Client: My target is a bacterial plasmid stabilization protein: MYKIILHKHVIKFYKKAVRDRQDRIEKAIADISENPYHGIHIKKLQGELSTMYRYRIGGVRILYEIHEEIKTVRIKVIESRGQVYK

My starting design is an 88-residue minibinder: MSEEELEFLLKVFLRKLGVKDKKEVDFLAKSIVKEGGKFYGYEVKLYKKDGKYVLSFEIKDKVREAVFAFKNVKEPSIVKLEIIVEEE

In silico complex, binder last:
């Protein structure tokens, strides 16, 4: 079981989301807390971000780091998928 | 901590306990907030540590029985979930 560290901006993003997206964010954080390494929505990033993992569900992407030594996951970014850029 | 923030954190905790139905998660989280942080013998503890809010749930024997009374709740072998909310 992992401790979760998240910033207030994650909660702000959640509060602005419609209920279906809120549901997905709730599920995402629970899944990451259960097993941050493996899942159908989870991918380990490569290159400079090789200490990072990505959880993606629907139009939401969550980037996080795992600090195994202290059994802690730090949620770094939560965002809409790159819809703005295209 | 606002009531909305507490509800959010409680919903994450309920899903980790295995409550999968969105309506049930919503109902239970609101019930816990309304009942002053109790849920079938859970003590829901909110405390401030190093300028951060920490939400902690402790599972007791009677809570284990109540959790099994709700369908879709997996057997809890994990007694504690900590979520630390940092300010920017």
């Amino acid at each position: 079981m992992y401790k979760i560290i998240l910033h207030k901006h994650v909660i702000k993003f959640y509060k602005k989301a419609v209920r279906d997206r809120q549901d997905r964010i709730e599920k995402a954080i629970a899944d990451i807390s259960e097993n941050p390494y493996h899942g159908i929505h989870i991918k380990k990033l490569q290159g400079e971000l090789s200490t990072m993992y990505r959880y993606r569900i629907g139009g939401v992407r969550i980037l996080y780091e795992i600090h195994e030594e202290i059994k802690t996951v730090r949620i770094k970014v939560i965002e809409s998928r790159g819809q703005v850029y295209k | 901590m606002s009531e909305e923030e507490l509800e959010f954190l409680l919903k994450v905790f309920l899903r980790k306990l295995g409550v999968k139905d969105k309506k049930e998660v919503d109902f239970l989280a609101k019930s816990i907030v309304k009942e002053g942080g109790k849920f079938y013998g859970y003590e829901v503890k909110l405390y401030k540590k190093d300028g951060k809010y920490v939400l902690s749930f402790e599972i007791k024997d009677k809570v284990r029985e109540a959790v099994f009374a709700f369908k879709n709740v997996k057997e809890p072998s994990i007694v504690k979930l900590e979520i630390i909310v940092e300010e920017e």

Where do they meet?

Consultant: The binder's third strand pairs with the target strand around Ile4 and Leu6. Its first helix lies against target Ile11, Tyr14 and Ile29, beside a charged patch of target Arg19, Asp20, Asp23 and Glu26. Every structure and binding effect here comes from computation, not experiment.

Client: Is p.Arg15Gln in the binder likely to strengthen binding?

Consultant: No, it is predicted to weaken it. Binder Arg15 forms salt bridges with target Asp23 and Glu26, which neutral glutamine cannot replace. That may be why the variant has no reliable bound position. The starting design remains the template, meaning the best design so far.

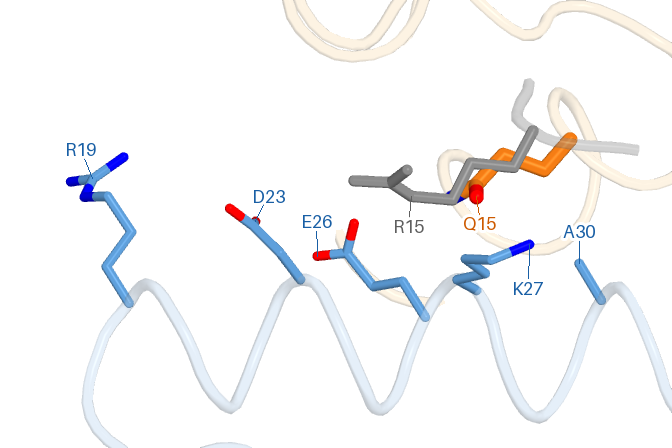
Binder p.Arg15Gln, with the old side chain gray, the new one orange, and target residues including Arg19, Asp23 and Glu26 blue. Throughout, dashed lines are the polar contacts of just the one model drawn; the text goes by what most predictions agree on, which may be fewer bonds.

Client: Does p.Asp26Glu/p.Ile83Phe make it a better binder?

Consultant: No, a worse one is predicted, with uncertain placement. In the template, binder Asp26 pairs with target Arg19, and binder Ile83 rests against target Ile4 and Leu6. A longer acid or a bulky ring could spoil those fits, but their effects can't be separated.

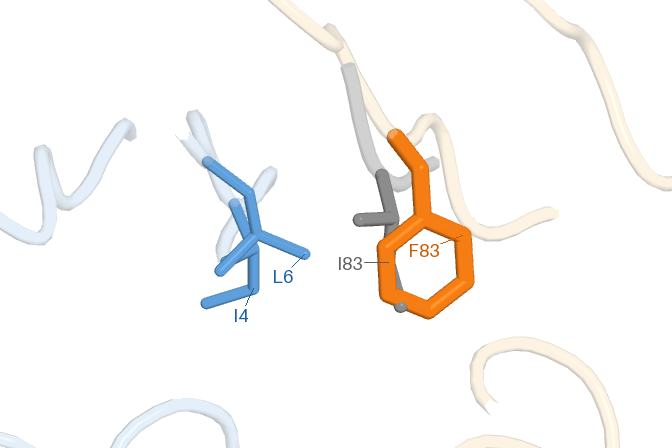
Binder p.Ile83Phe beside target Ile4 and Leu6.

Client: What would you anticipate from p.Val12Ile?

Consultant: A large improvement in predicted binding, so this becomes the template. Like valine, binder Ile12 touches target Ile29 and Ala30, and its extra carbon plausibly fills that nonpolar spot more snugly. Binder Phe8 also gains contact with target Ile25, while the salt bridge to target Lys15 passes from binder Glu4 to Glu5.

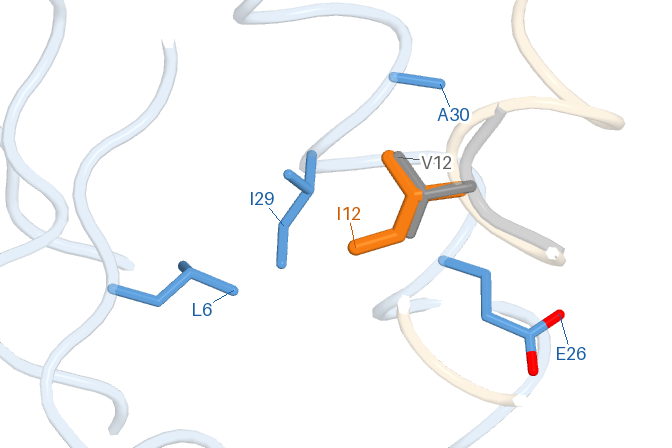
Binder p.Val12Ile among target Leu6, Glu26, Ile29 and Ala30.

Client: Does p.Leu81Gln hurt binding?

Consultant: Yes, it is expected to, and the template stays. Binder Leu81 sits against target Ile4, whereas the polar glutamine only grazes target Met1 and Tyr2. Binder Lys16 gains a hydrogen bond to the target's Tyr2 backbone but loses its salt bridge to target Glu34. Binder Glu82 also loses its backbone bond to target Ile4, suggesting looser strand pairing.

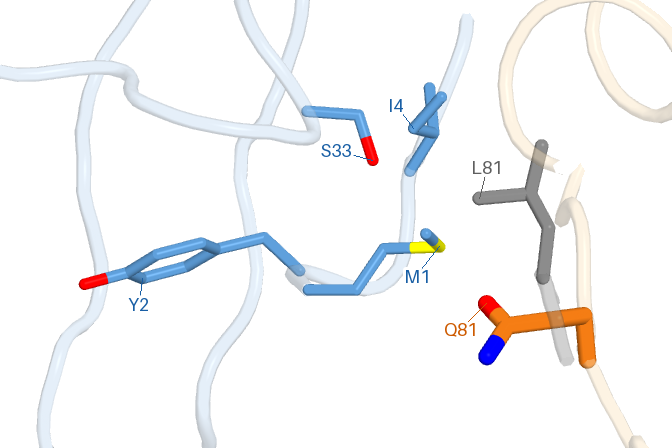
Binder p.Leu81Gln near target Met1, Tyr2 and Ile4.

Client: Does the p.Lys16Gln/p.Leu81Gln variant hold on as well as the template?

Consultant: Yes, about as well in the prediction, so the template is unchanged. Binder Gln81 still makes only glancing contacts. Binder Gln16 keeps lysine's contact with target Met1 and trades the Glu34 salt bridge for contact with target Ala30 and a hydrogen bond to Ser33. That apparently offsets the cost of p.Leu81Gln.

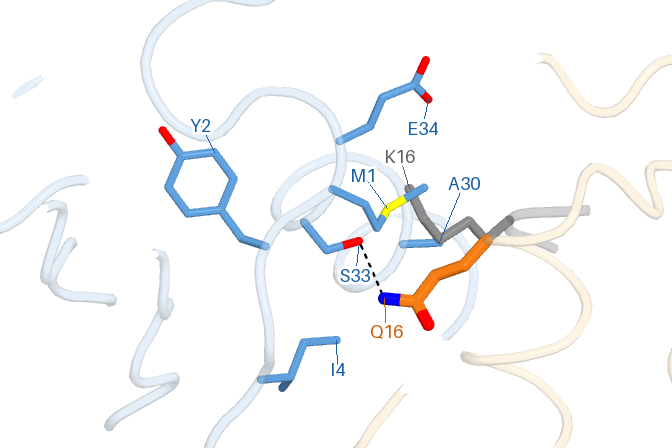
Binder p.Lys16Gln near target Met1, Ala30, Ser33 and Glu34.

Client: Imagine the template with p.Ile12Phe/p.Arg15Lys/p.Val63Ile/p.Leu81Pro. How would its affinity compare?

Consultant: Its predicted affinity is much lower, and no convincing complex emerges. Phenylalanine may crowd target Ile29 and Ala30, lysine may not span target Asp23 and Glu26 as arginine does, and proline tends to disrupt strands. Binder Val63 has no steady target contact. No single edit can be blamed.

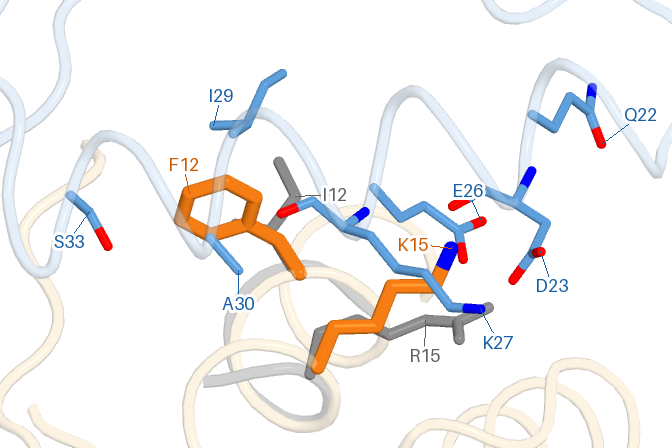
Binder p.Ile12Phe/p.Arg15Lys overlaid on the template's pose, near target Asp23, Glu26, Ile29 and Ala30.

Client: Is p.Phe8Lys/p.Lys11Glu/p.Lys16Arg/p.Glu88Arg likely to strengthen binding?

Consultant: No, modelled binding weakens greatly, leaving the new contacts unknown. In the template, binder Phe8 nestles among target Ile11, Tyr14, Ile25 and Ile29, where burying a charge is probably costly. The other edits, beside target Glu26, Glu34 and His7 respectively, may contribute too.

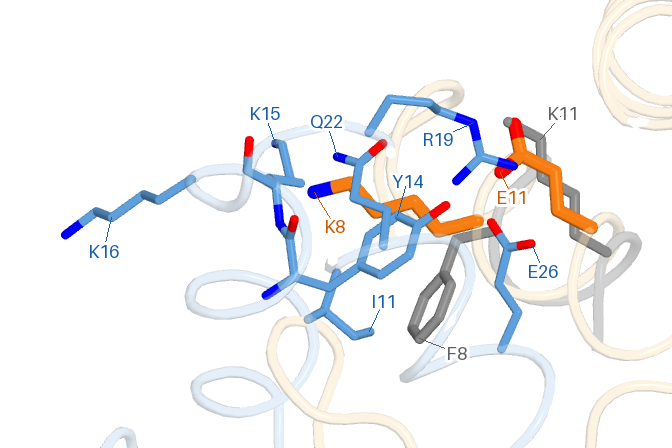
Binder p.Phe8Lys/p.Lys11Glu overlaid on the template's pose, near target Ile11, Tyr14, Arg19 and Glu26.

Client: Does p.Phe8Leu/p.Ile83Phe make a better binder?

Consultant: No, a far worse one by prediction, without a dependable docking position. Both positions stay hydrophobic, so shape seems to matter. Leucine may underfill the space binder Phe8 occupies, or phenylalanine may be too large against target Ile4 and Leu6.

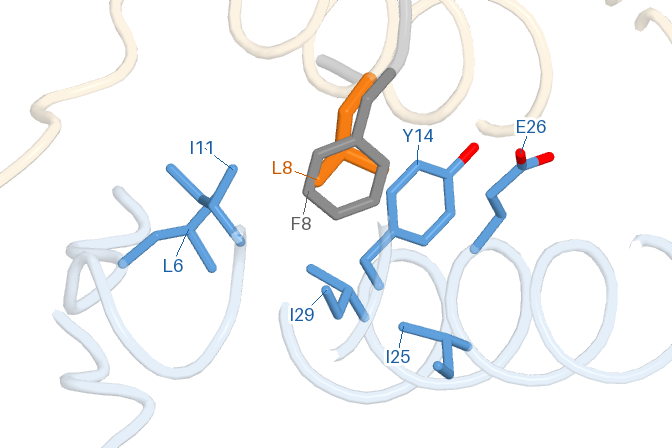
Binder p.Phe8Leu among target Ile11, Tyr14, Ile25 and Ile29.

Client: What outcome would you anticipate for p.Phe8Tyr/p.Lys80Tyr?

Consultant: A steep decline in computed binding, with no clear bound arrangement. Binder Lys80 only brushes target Met1, so suspicion falls on position 8, where tyrosine brings a hydroxyl into a largely nonpolar pocket. The pair of edits can't prove that, though.

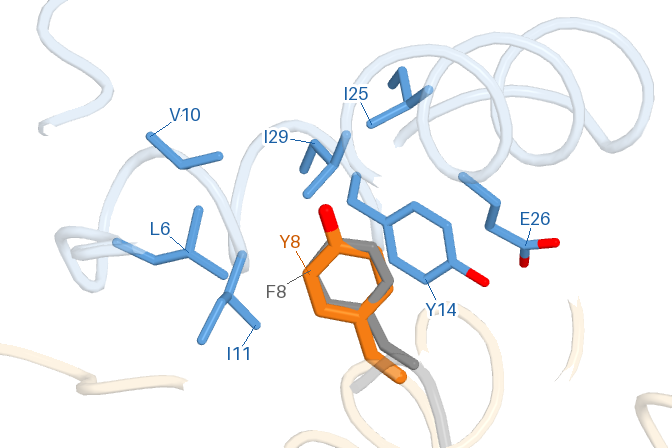
Binder p.Phe8Tyr among target Leu6, Ile11, Tyr14 and Ile25.

Client: Does p.Ser2Thr/p.Glu7Leu/p.Lys16Gln/p.Leu81Gln hurt binding?

Consultant: No, it is predicted to help, and all four edits enter the template. Binder Gln16 again exchanges target Glu34 for Ala30 and Ser33. Binder Gln81 gives up leucine's contact with target Ile4 but now hydrogen-bonds to the target's Tyr2 backbone. Since the two glutamines alone are about neutral, p.Ser2Thr, p.Glu7Leu or both seem to contribute indirectly, as neither position steadily touches the target.

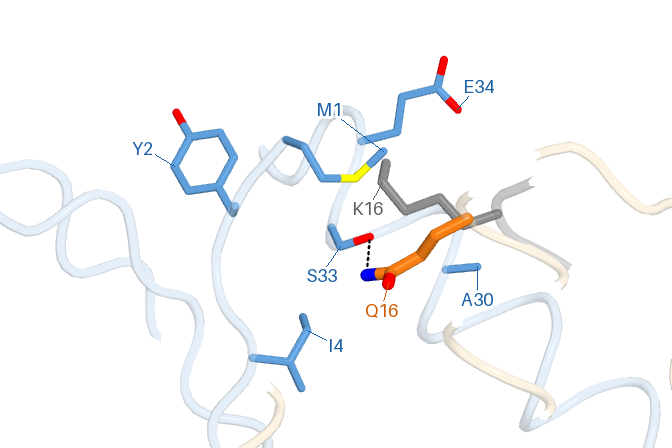
Binder p.Lys16Gln beside target Met1, Tyr2, Ala30 and Ser33.

Client: Does the p.Gln16Ser/p.Ile83Ser variant hold on as well as this template?

Consultant: No, it is expected to hold far less well, and its placement is unresolved. Serine may be too short to reach target Ser33 as binder Gln16 does, and too small and polar to cover target Ile4 and Leu6 as binder Ile83 does.

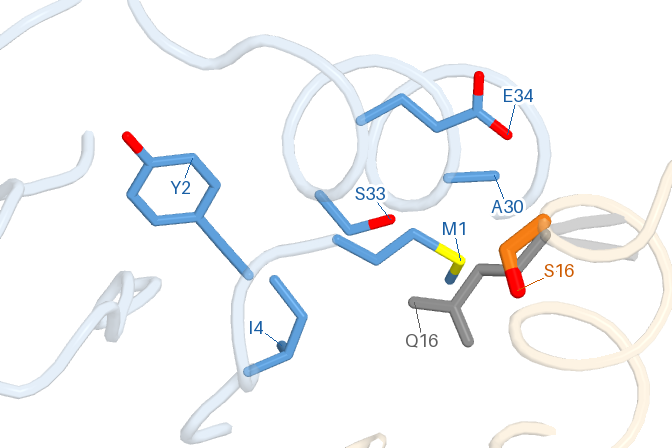
Binder p.Gln16Ser near target Met1, Ala30 and Ser33.

Client: Suppose a variant differs only by p.Phe8Thr/p.Lys22Tyr/p.Glu86Phe/p.Glu88Ser. How does its affinity compare?

Consultant: Its computed affinity is far lower, with no trustworthy bound structure. Threonine probably leaves much of binder Phe8's pocket empty, and phenylalanine cannot keep binder Glu86's salt bridge to target Arg74. The other edits replace side chains touching target Asp23 and His7, so the loss may be shared.

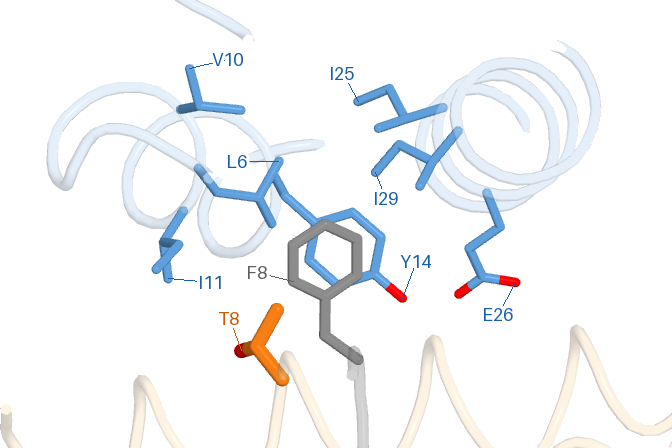
Binder p.Phe8Thr among target Ile11, Tyr14, Ile25 and Ile29.

Client: Is p.Glu4Phe/p.Phe8Arg/p.Arg15Lys/p.Ile83Val likely to strengthen binding?

Consultant: No, predicted binding falls sharply, and the binder finds no settled position. Binder Glu4 is peripheral, but arginine brings charge to the nonpolar pocket, lysine may pair less well with target Glu26, and valine offers less surface to target Ile4 and Leu6. Any of these could matter.

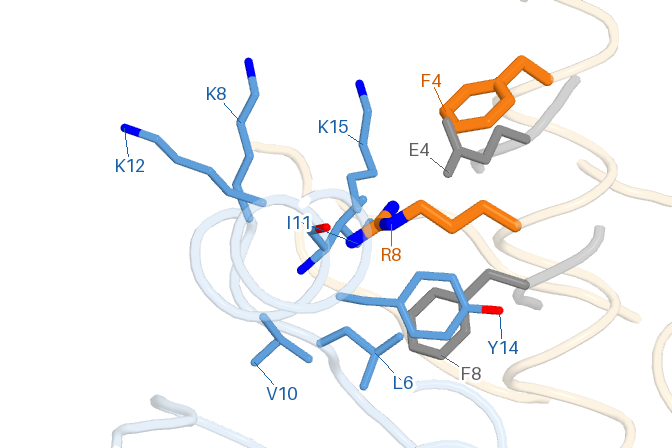
Binder p.Glu4Phe/p.Phe8Arg overlaid on the template's pose, near target Ile11, Tyr14 and Lys15.

Client: Does p.Glu4Asp/p.Phe8Tyr make it a better binder?

Consultant: No, a much worse one is predicted, again without a credible complex. Binder Glu4 hardly reaches target Lys15 and Gln22, and aspartate keeps its charge. Tyrosine at binder position 8 now fares badly with two different peripheral partners, strengthening the inference that its hydroxyl doesn't fit.

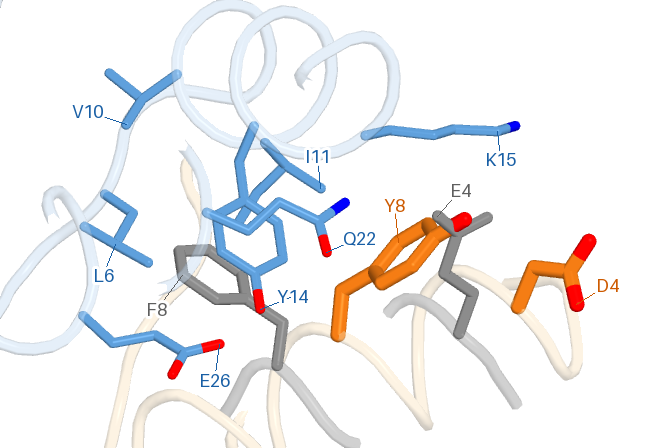
Binder p.Glu4Asp/p.Phe8Tyr near target Ile11, Tyr14, Lys15 and Gln22.

Client: What would you anticipate from p.Ile59Arg/p.Asp61Glu?

Consultant: An improvement in modelled binding, and both edits join the template. These binder positions, in the second strand and a loop, have no steady target contact before or after. Binder Glu82 gains contact with target Lys3, while binder Arg15 comes near the like charges of target Arg19 and Lys27. The contacts don't really explain the gain.

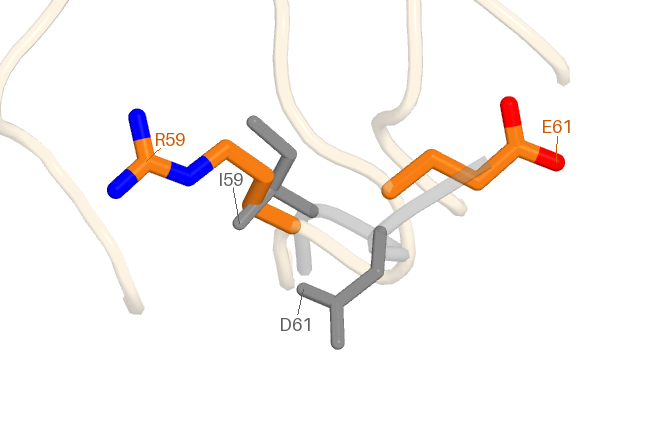
Binder p.Ile59Arg/p.Asp61Glu, with no target residue close enough to draw.

Client: Does p.Val85Glu hurt binding?

Consultant: Yes, it is predicted to hurt badly, leaving no well-defined complex. Binder Val85, on the pairing strand, leans on target Ile11. Glutamate probably suffers because it puts a charge against that hydrophobic side chain, and it also favors strands less than valine does.

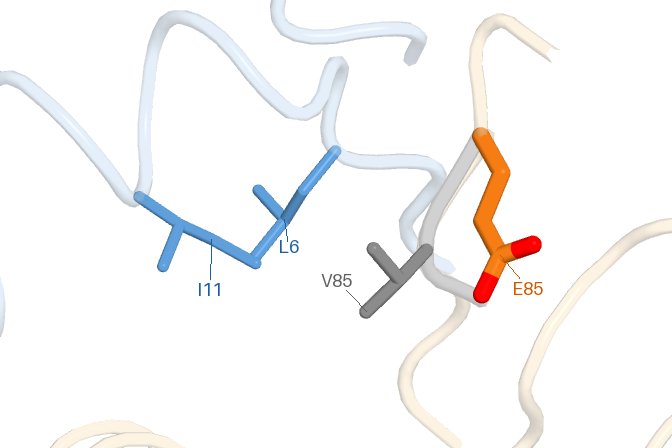
Binder p.Val85Glu overlaid on the template's pose, beside target Leu6 and Ile11.

Client: Which design comes out best overall?

Consultant: The one carrying p.Ser2Thr/p.Glu7Leu/p.Val12Ile/p.Lys16Gln/p.Ile59Arg/p.Asp61Glu/p.Leu81Gln. It is predicted to bind far better than the start, with a confidently modelled interface. Its sequence is: MTEEELLFLLKIFLRQLGVKDKKEVDFLAKSIVKEGGKFYGYEVKLYKKDGKYVLSFERKEKVREAVFAFKNVKEPSIVKQEIIVEEE

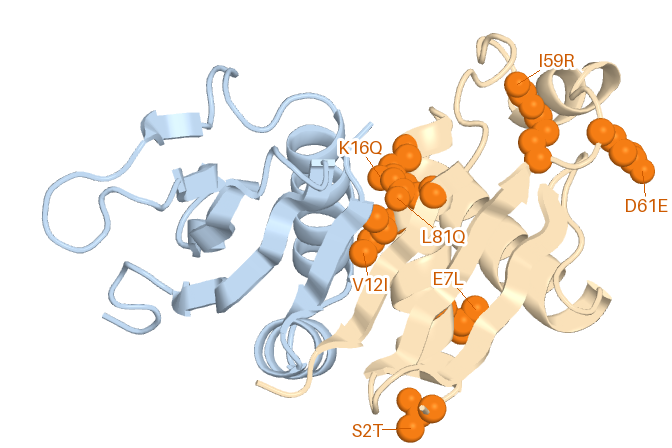
The whole final complex, with the target pale blue, the binder pale orange, and side chains that differ from the start as orange spheres.

Client: So what does this target want from a binder?

Consultant: The predictions favor a paired strand beside a closely fitted helix. On the strand, binder Glu82, Ile84 and Glu86 make backbone hydrogen bonds to target Ile4, Leu6 and Lys8, while the branched hydrophobic binder residues Ile83 and Val85 cover target Ile4, Leu6 and Ile11. On the helix, they favor binder Phe8 in the nonpolar pocket and Ile12 against target Ile29. The case for Phe8 and Ile83 is consistent but rests on combined edits.

Around that core, they favor binder Arg15 facing target Asp23 and Glu26. Binder Gln16 and Gln81 offer hydrogen bonds to target Ser33 and Tyr2, but come out ahead only alongside edits away from the interface.

The predictions argue against neutralizing binder position 15 or putting an acid at 85. Less directly, they disfavor bulky rings at 12 or 83, smaller side chains at 83, and smaller, charged or hydroxyl-bearing replacements for binder Phe8.